A binder for a protein surface made of helices and loops has a problem of mixed chemistry to solve: it must cover nonpolar side chains closely enough to exclude water, without leaving the charged and polar groups between them short of partners. Here the surface belonged to a probable 2-phosphosulfolactate phosphatase from Bacilli, and the binder was a 123-residue nanobody. All structures and binding effects described here were computed, and none was measured.

Target sequence: MTKIHLLMKKEEMNQQKLSGNKTVVVFDILLATSTITATLEFGAKEVIPVLNGKEAVEISEGIKNNEAILIGEYNGATLDGFHSPNPLALRSVVNKKTIILSTTNGTIALKNAQAAKKVYAASILNSKSVVNHIRQTYDDETIILVCAGSFGHFNIEDFYGAGYFIDCLLSESIQLEMTDSSLAALHFYRSFKEKEIEILAESRVGKMMVNYGFEAELHFVSQKSIFNVVPMMENGKRIVDVKLSEKTAF

Starting nanobody: QVKLEESGGGSVQAGGSLRLSCAASGHISRFPTFGWFRQVPGKEREGVARILAIVDLGWYADSVRDRFTISQDNAKNTVYLQMNSLKLEDTAIYYCTLIQYYFTRRVRRETVWGQGTQVTVSS

In silico complex, binder last:
């Protein structure tokens, strides 16, 4: 039986309890982990999650100008001099680049999880691929699903994405010992299995995206498991597609 | 009222190729997703390939990856499924689908299915 826990928001994370045999999977569906997934699919070399725009600029100073891209927002507003974390607009500019990513909630959740043995970024776009990698590399770990949330508040879209992830785990015949929050997420997903865009668009963040004309992004990030990339944190600092990195190492 | 007209089905020997076509008529929104599903009698429909038309991005089921290619012709509102290296297990009824969304006061979803076209692969 694989123990699975779900945290409703990143502020529930106890960083001291992450040491040991823990696998963390972070969800920020609108939009941090969806952007990480898409940029790696579109050919980005790696993604460096940072806490804020100042840290992003500092890290970029150690990288050649044409090899890095600064991507970031704070509370929905693109940081001055940064690319917007719009996965569709980023398609043409991220190939072979180091992405330095600063977001309000998702990059913080990823940084706070770095004490864990394994840290994945997951989204609706890639959940089957991440689940398959976890199954192939399973070593009796506890799985902790982390919904990033927003400024200490629950986000329905992250919960929906985590529910889909649990459904993917069960589809791989993984026997789960679920907490009540994990079970609730699974039931929520299954009750709305064919309504992913509707759920995302009805969320607080999704409503804001529609109001600002980002319907195409909602449509895109709601596509279930169309990408095979597996974003995993390496050395606590950078996220790489671990399937591509493993191929290169051999 | 969008209509889907499928063509290109038929019988072929294993290892052969077929090309399915699906022409859409009527009002197509800014955010269409075209897809191909297949159904073996007595089993549930399964997704085969999908294309996000606005970004021309294709997705494939693992069972058909590298053998099937989905493409589109925006001028004709037509999507294609090129099926190569066909196997006995590819025998099914193939359905073209269109899913589109309208972002009004509430999100509205329109799902349209074609009538299906039979693909039969023989040894």
């Amino acid at each position: 039986m694989t123990k699975i826990h779900l945290l409703m928001k990143k502020e529930e994370m106890n960083q001291q309890k992450l040491s040991g045999n823990k696998t963390v999977v972070v969800f920020d569906i609108l939009l941090a982990t969806s952007t990480i997934t898409a940029t790696l699919e579109f050919g980005a070399k790696e993604v460096i999650p940072v806490l804020n725009g100042k840290e992003a600029v500092e890290i970029s100073e150690g990288i050649k100008n044409n090899e890095a891209i600064l991507i970031g927002e704070y509370n929905g507003a693109t940081l001055d001099g940064f690319h917007s974390p719009n996965p569709l607009a980023l398609r043409s500019v991220v190939n072979k680049k180091t992405i330095i990513l600063s977001t309000t909630n998702g990059t913080i959740a990823l940084k706070n999880a770095q004490a864990a043995k394994k840290v994945y970024a997951a989204s609706i776009l890639n959940s089957k691929s991440v689940v398959n990698h976890i199954r192939q590399t399973y070593d009796d770990e506890t799985i902790i699903l982390v919904c990033a949330g927003s400024f200490g508040h629950f986000n329905i879209e992250d919960f929906y994405g985590a529910g889909y992830f649990i459904d993917c785990l069960l589809s791989e015949s993984i026997q789960l010992e679920m907490t009540d929050s994990s079970l609730a997420a699974l039931h929520f997903y299954r009750s709305f299995k064919e309504k992913e865009i509707e759920i995302l668009a009805e969320s607080r963040v999704g409503k804001m995206m529609v109001n600002y004309g980002f319907e195409a992004e909602l449509h895109f990030v709601s596509q279930k498991s169309i990408f095979n990339v597996v974003p995993m944190m390496e050395n606590g600092k950078r996220i790489v597609d671990v399937k591509l990195s493993e191929k290169t190492a051999f | 009222q969008v209509k889907l007209e499928e063509s290109g089905g038929g019988s072929v020997q294993a290892g052969g190729s077929l090309r399915l076509s699906c022409a859409a008529s009527g009002h197509i929104s800014r955010f269409p997703t075209f897809g191909w599903f297949r159904q073996v009698p007595g089993k549930e429909r399964e997704g085969v390939a999908r294309i996000l038309a606005i970004v021309d991005l294709g997705w494939y089921a693992d069972s058909v990856r590298d053998r099937f290619t989905i493409s589109q012709d925006n001028a004709k509102n037509t999507v294609y499924l090129q099926m190569n290296s066909l196997k006995l297990e590819d025998t099914a009824i193939y359905y073209c689908t269109l899913i589109q969304y309208y972002f009004t006061r509430r999100v509205r979803r329109e799902t349209v299915w074609g009538q299906g076209t039979q693909v039969t692969v023989s040894s």

Residues are numbered sequentially along each chain, with no antibody numbering scheme. A script chose the substitutions, always in the nanobody, and each round was compared with the baseline, the best design up to that point. The starting design could not be placed reliably on the target, so it had no contacts worth interpreting.

Round 1 combined D56W in CDR2 with V107N+R109Y in CDR3, removing two charges and adding two aromatic rings. It would seem from the prediction that this left affinity for the target lower. The variant had no dependable pose either, so contacts could not explain the result, and the starting design remained the baseline.

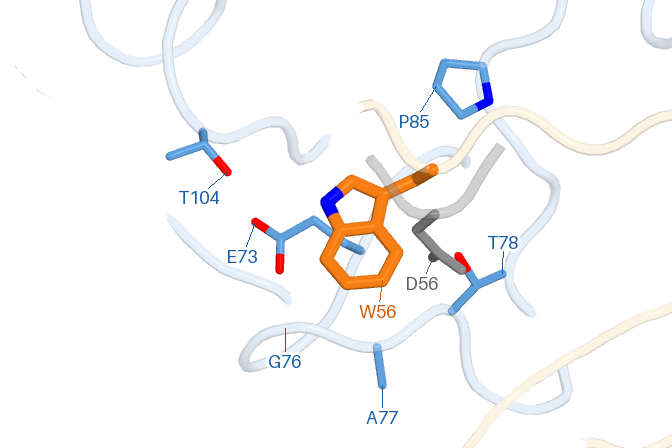
D56W, with the old binder laid onto the new pose, near target E73, T78, P85 and T104; in the close-ups the old side chain is gray, the new one orange and the target's residues blue. Here and below, any dashes link polar atoms that lie close in one sampled model; only those that persist from model to model count as bonds in the text.

Round 2 touched all three loops with T33P+L57A+Y101I, at positions that had no established partners. The modelled interaction lost strength against the baseline. Proline constrains a backbone and alanine gives up most of leucine's surface, but with the placement still uncertain, no one substitution could be blamed. The set was dropped.

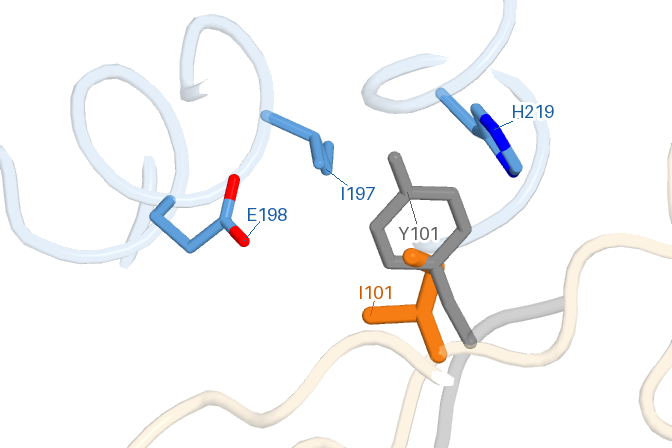
Y101I in the binder, with target I197, E198 and H219.

Round 3 tried L52M+Y101D, a more flexible nonpolar chain in CDR2 and a carboxylate for a ring in CDR3, again without known contacts. This was likely a poorer binder than the baseline. No trustworthy complex emerged to say why, and neither substitution was kept.

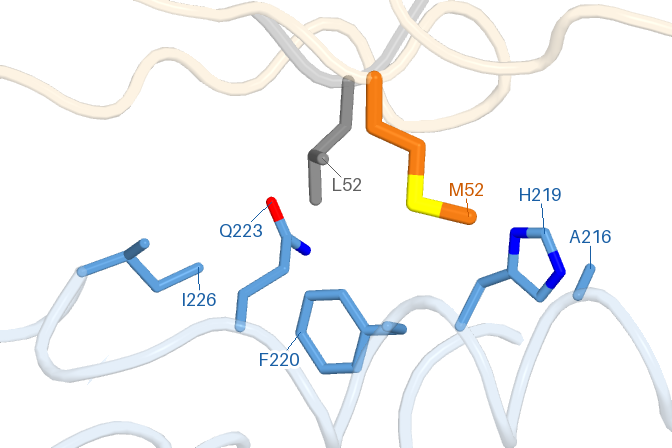
L52M in the binder, with target A216, H219, F220, Q223 and I226.

Round 4 put rings bearing polar groups at three still unplaced positions, F31Y+L52Y+L57H. Predicted affinity came out lower. The extra hydrogen-bonding groups did not settle the nanobody into a definite orientation, and the baseline stood.

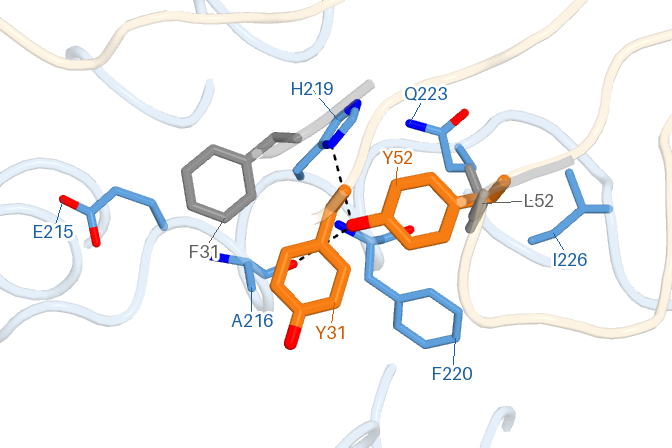
L52Y and F31Y in the binder, with target E215, A216, H219, F220, Q223 and I226.

Round 5 tested T33I alone, exchanging a CDR1 threonine with no assigned partner for a larger, wholly nonpolar side chain. The computed interaction weakened against the baseline. This time the loss belonged to one substitution, though the unresolved pose hid its cause, and threonine stayed.

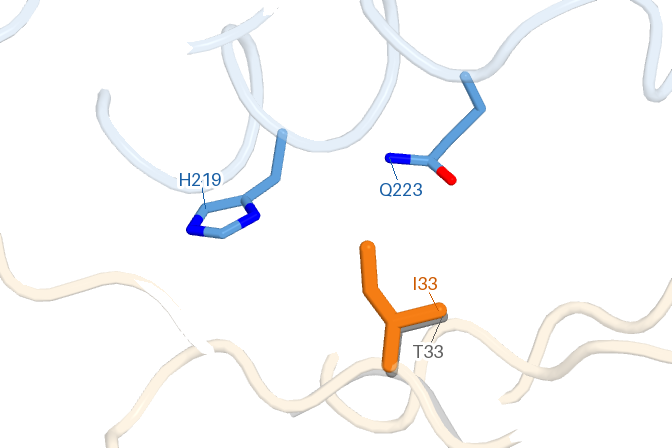
T33I in the binder, with target H219 and Q223.

Round 6 paired V55H in CDR2 with Y101L in CDR3, where the old residues likewise had no defined contacts. The variant was likely a weaker binder than the baseline. It too lacked a credible position on the target, and it was set aside unexplained.

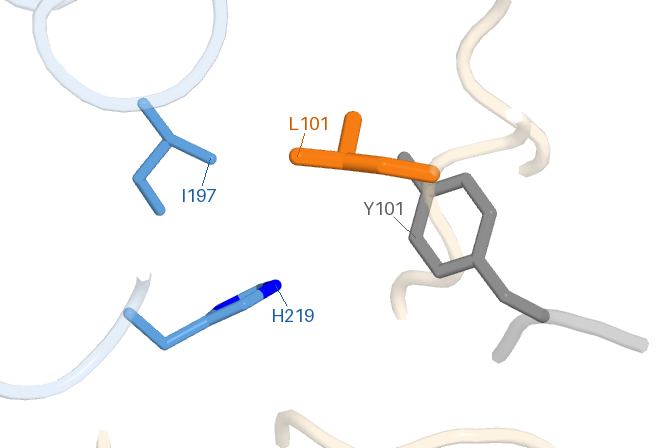
Y101L, with the old binder laid onto the new pose, near target I197 and H219.

Round 7 made P32G+L52I, freeing the CDR1 backbone and moving the branch of a CDR2 side chain closer to the main chain. Neither old residue had a known partner. The pair appeared to raise predicted affinity, and the nanobody now took up a well-defined pose. Its I52 rested against target Q223 and I226, while G32 made no lasting contact. Glycine may have let CDR1 adopt a shape that proline forbade, or isoleucine may have fitted better, but the two were never separated. Both entered the baseline.

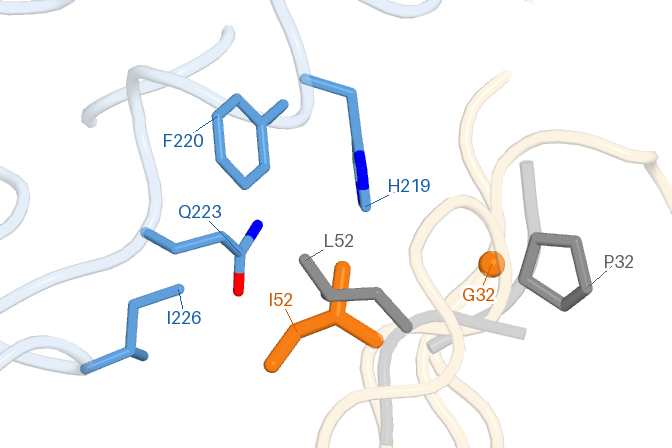
L52I and P32G in the binder, with target H219, F220, Q223 and I226.

Round 8 made Y101V in CDR3, where the tyrosine lay against target I197 and H219. The modelled interaction gained strength, and valine was carried forward. It kept the same partners, and the changes came around it: binder F31 met target H219, and binder R109 formed a salt bridge with target E196 and lay along E198, although binder T33 lost a hydrogen bond to H219. A compact side chain plausibly let the neighbouring loops seat more closely. Isoleucine, aspartate and leucine had appeared here in weaker variants, but with other substitutions and on the starting design, so they were no fair comparison.

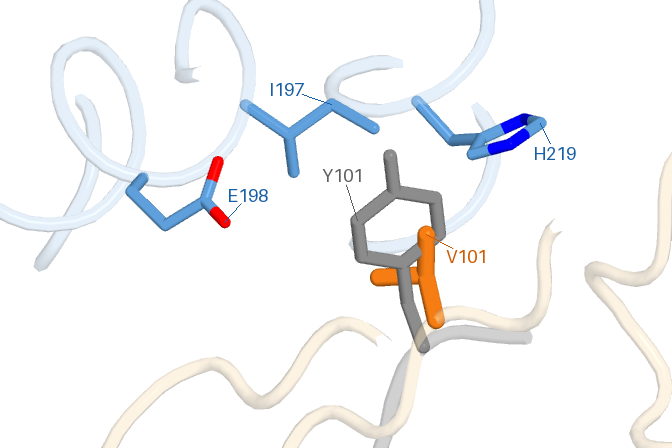
Y101V in the binder, with target I197, E198 and H219.

Round 9 tried F103I, replacing a CDR3 ring that covered target I197, V210 and E215. The variant was likely on par with the baseline. Isoleucine held I197 and E215 and traded V210 for H219, and binder I54 picked up target F220. Against that, binder V101 lost H219, V107 lost A201, and R109 lost its salt bridge to E196. Gains and losses seem to have cancelled, and phenylalanine was retained.

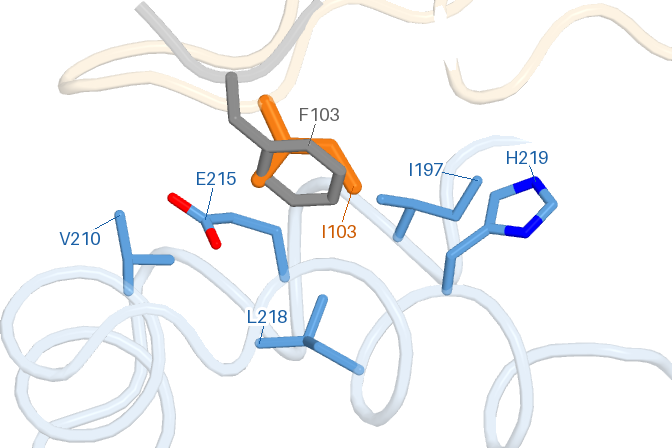
F103I in the binder, with target I197, V210, E215, L218 and H219.

Round 10 tested T33V, swapping a hydroxyl for a methyl on a residue that by now only grazed target H219. Computed affinity rose, and valine joined the baseline. The contacts did little to explain it: V33 merely brushed H219 and Q223, while binder I52, I54 and V107 slipped away from target I226, A216 and A201, respectively. Perhaps the hydroxyl was dispensable once its hydrogen bond had gone. Since isoleucine had fared worse in the starting design, any benefit probably depended on keeping threonine's size, or on the intervening changes.

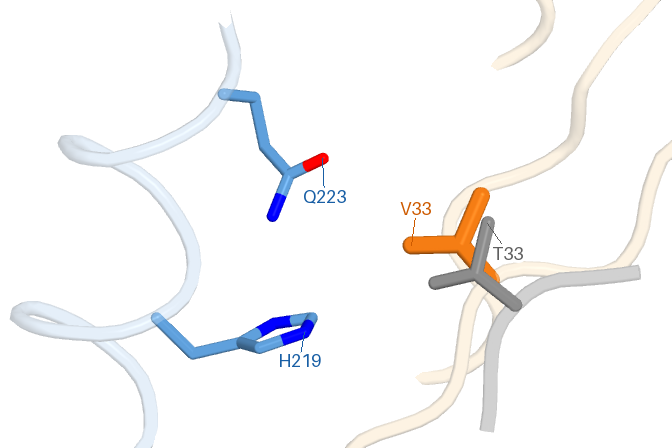
T33V in the binder, with target H219 and Q223.

Round 11 made L57I in CDR2, where leucine touched only target F227. The predicted interaction grew stronger, and the substitution was kept. Isoleucine retained F227 and also reached F42, R91 and F220, and the salt bridge from binder R109 to target E196, which came and went between models, was present. The two isomers are about equally hydrophobic, so shape was the likely cause, with the β-branched chain nesting better among the target's phenylalanine rings.

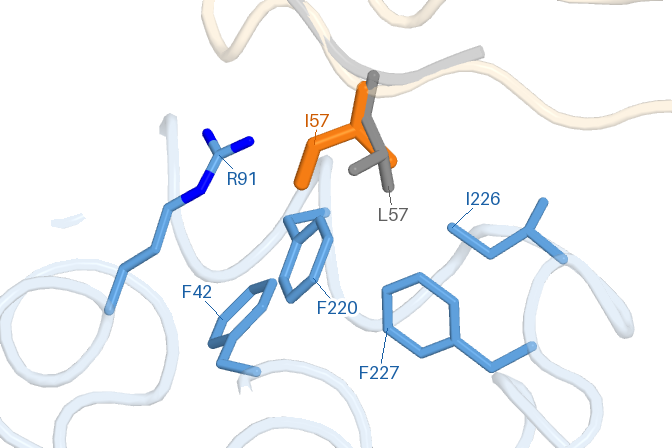
L57I in the binder, with target F42, R91, F220, I226 and F227.

Round 12 made three conservative CDR2 substitutions, R50K+I52L+I57V. The arginine had hydrogen-bonded to the backbone of target K224, I52 had leaned on Q223, and I57 had sat among F42, R91, F220 and F227. The result was likely a far poorer binder, and the baseline stood. K50 lost the hydrogen bond and only skimmed Q223 and I226, and V57 kept F227 alone. L52 actually touched more of the target, namely F220, Q223 and I226. Losing the guanidinium group's reach and a well-buried carbon at position 57 would make sense of the drop, though the cost could not be divided among the three.

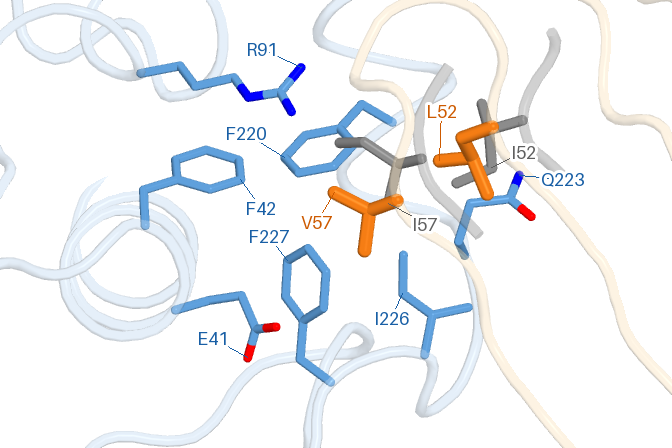
I57V and I52L in the binder, with target F42, R91, F220, Q223, I226 and F227.

Round 13 combined A53T+I54L in CDR2 with R108T in CDR3. Of the old residues, only I54 reached the target, making a glancing contact with A216. In the model this set left affinity higher, and all three were carried forward. L54 now packed properly against A216, whereas T53 and T108 made no persistent contact. Leucine's more distant branch may have closed a gap over the small alanine, but indirect effects of the two threonines could not be excluded.

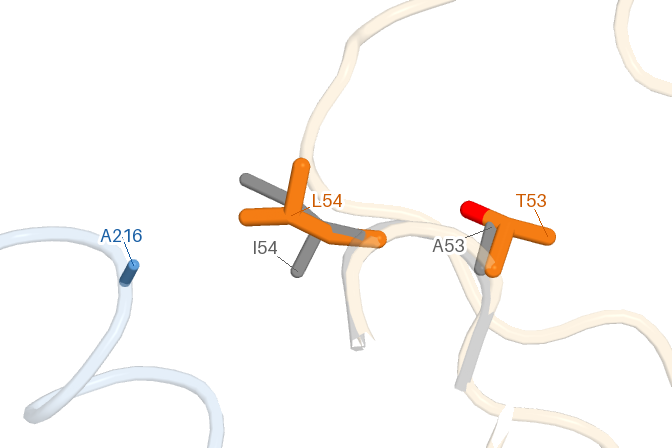
I54L and A53T in the binder, with target A216.

Round 14 tried W59K, replacing a CDR2 indole that lay on target I226. The computed interaction lost strength, so tryptophan stayed. Lysine still touched I226 and added a hydrogen bond to its backbone, while binder I52 gained I226 and V55 gained F220. However, binder V55 lost target L88, and I57 lost F42 and R91. The broad ring probably helped hold CDR2 in register, and a hydrogen bond from a flexible chain seems to have been poor compensation.

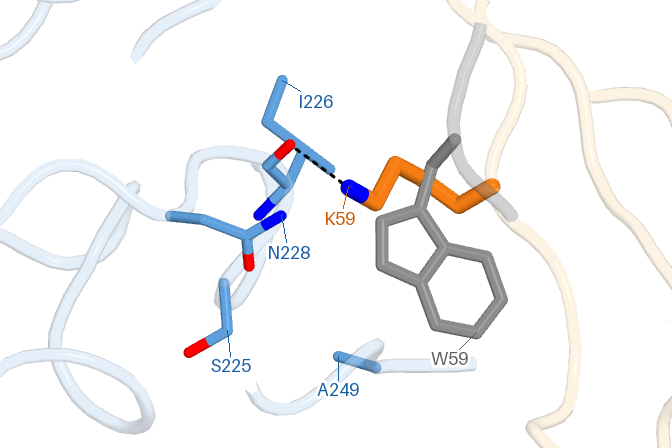
W59K in the binder, with target S225, I226 and N228.

The best design overall was that of round 13, carrying P32G+T33V+L52I+A53T+I54L+L57I+Y101V+R108T. It was predicted to bind far better than the start, with a confidently modelled interface.

Final nanobody: QVKLEESGGGSVQAGGSLRLSCAASGHISRFGVFGWFRQVPGKEREGVARIITLVDIGWYADSVRDRFTISQDNAKNTVYLQMNSLKLEDTAIYYCTLIQVYFTRRVTRETVWGQGTQVTVSS

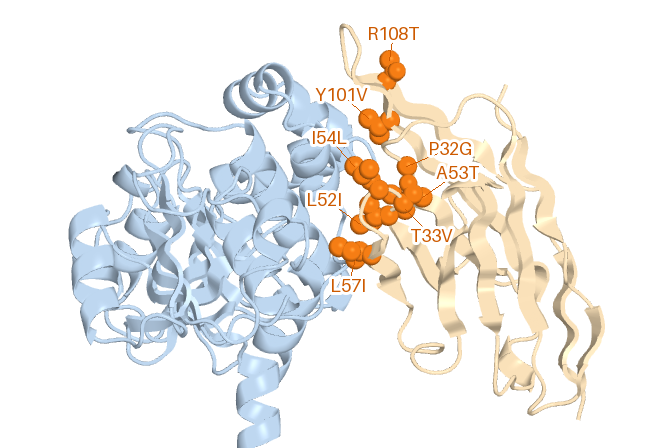
The whole final complex, with the target pale blue, the binder pale orange and the side chains that differ from the start shown as orange spheres.

The predictions favored closely fitted nonpolar side chains, anchored by polar contacts. In CDR2, that meant isoleucine at binder position 57 among target F42, R91, F220 and F227, a broad ring at 59 over I226, and aliphatic residues at 52 and 54 against Q223 and A216. Binder V55 covered target L88 and hydrogen-bonded through its backbone to R91, while R50 held the backbone of K224. In CDR1, binder F31 lay across target E215, A216 and H219, followed by glycine at 32 and a small nonpolar residue at 33.

In CDR3, the models preferred compact valine at 101 against target I197 and H219, and accepted phenylalanine or isoleucine at 103 beside I197 and E215. Binder V107 covered target I197, E198 and A201, and R109 supplied a positive charge for E196 and E198 and a hydrogen bond to the backbone of E194. Positions 31, 50, 55, 107 and 109 were never varied alone, so their roles rest mainly on the modelled structure. The predictions argued against tyrosine at 101, lysine at 59, leucine at 57, and shortening 50 and 57 alongside a return to leucine at 52. At this site, even substitutions that looked conservative could change the predicted binding a great deal.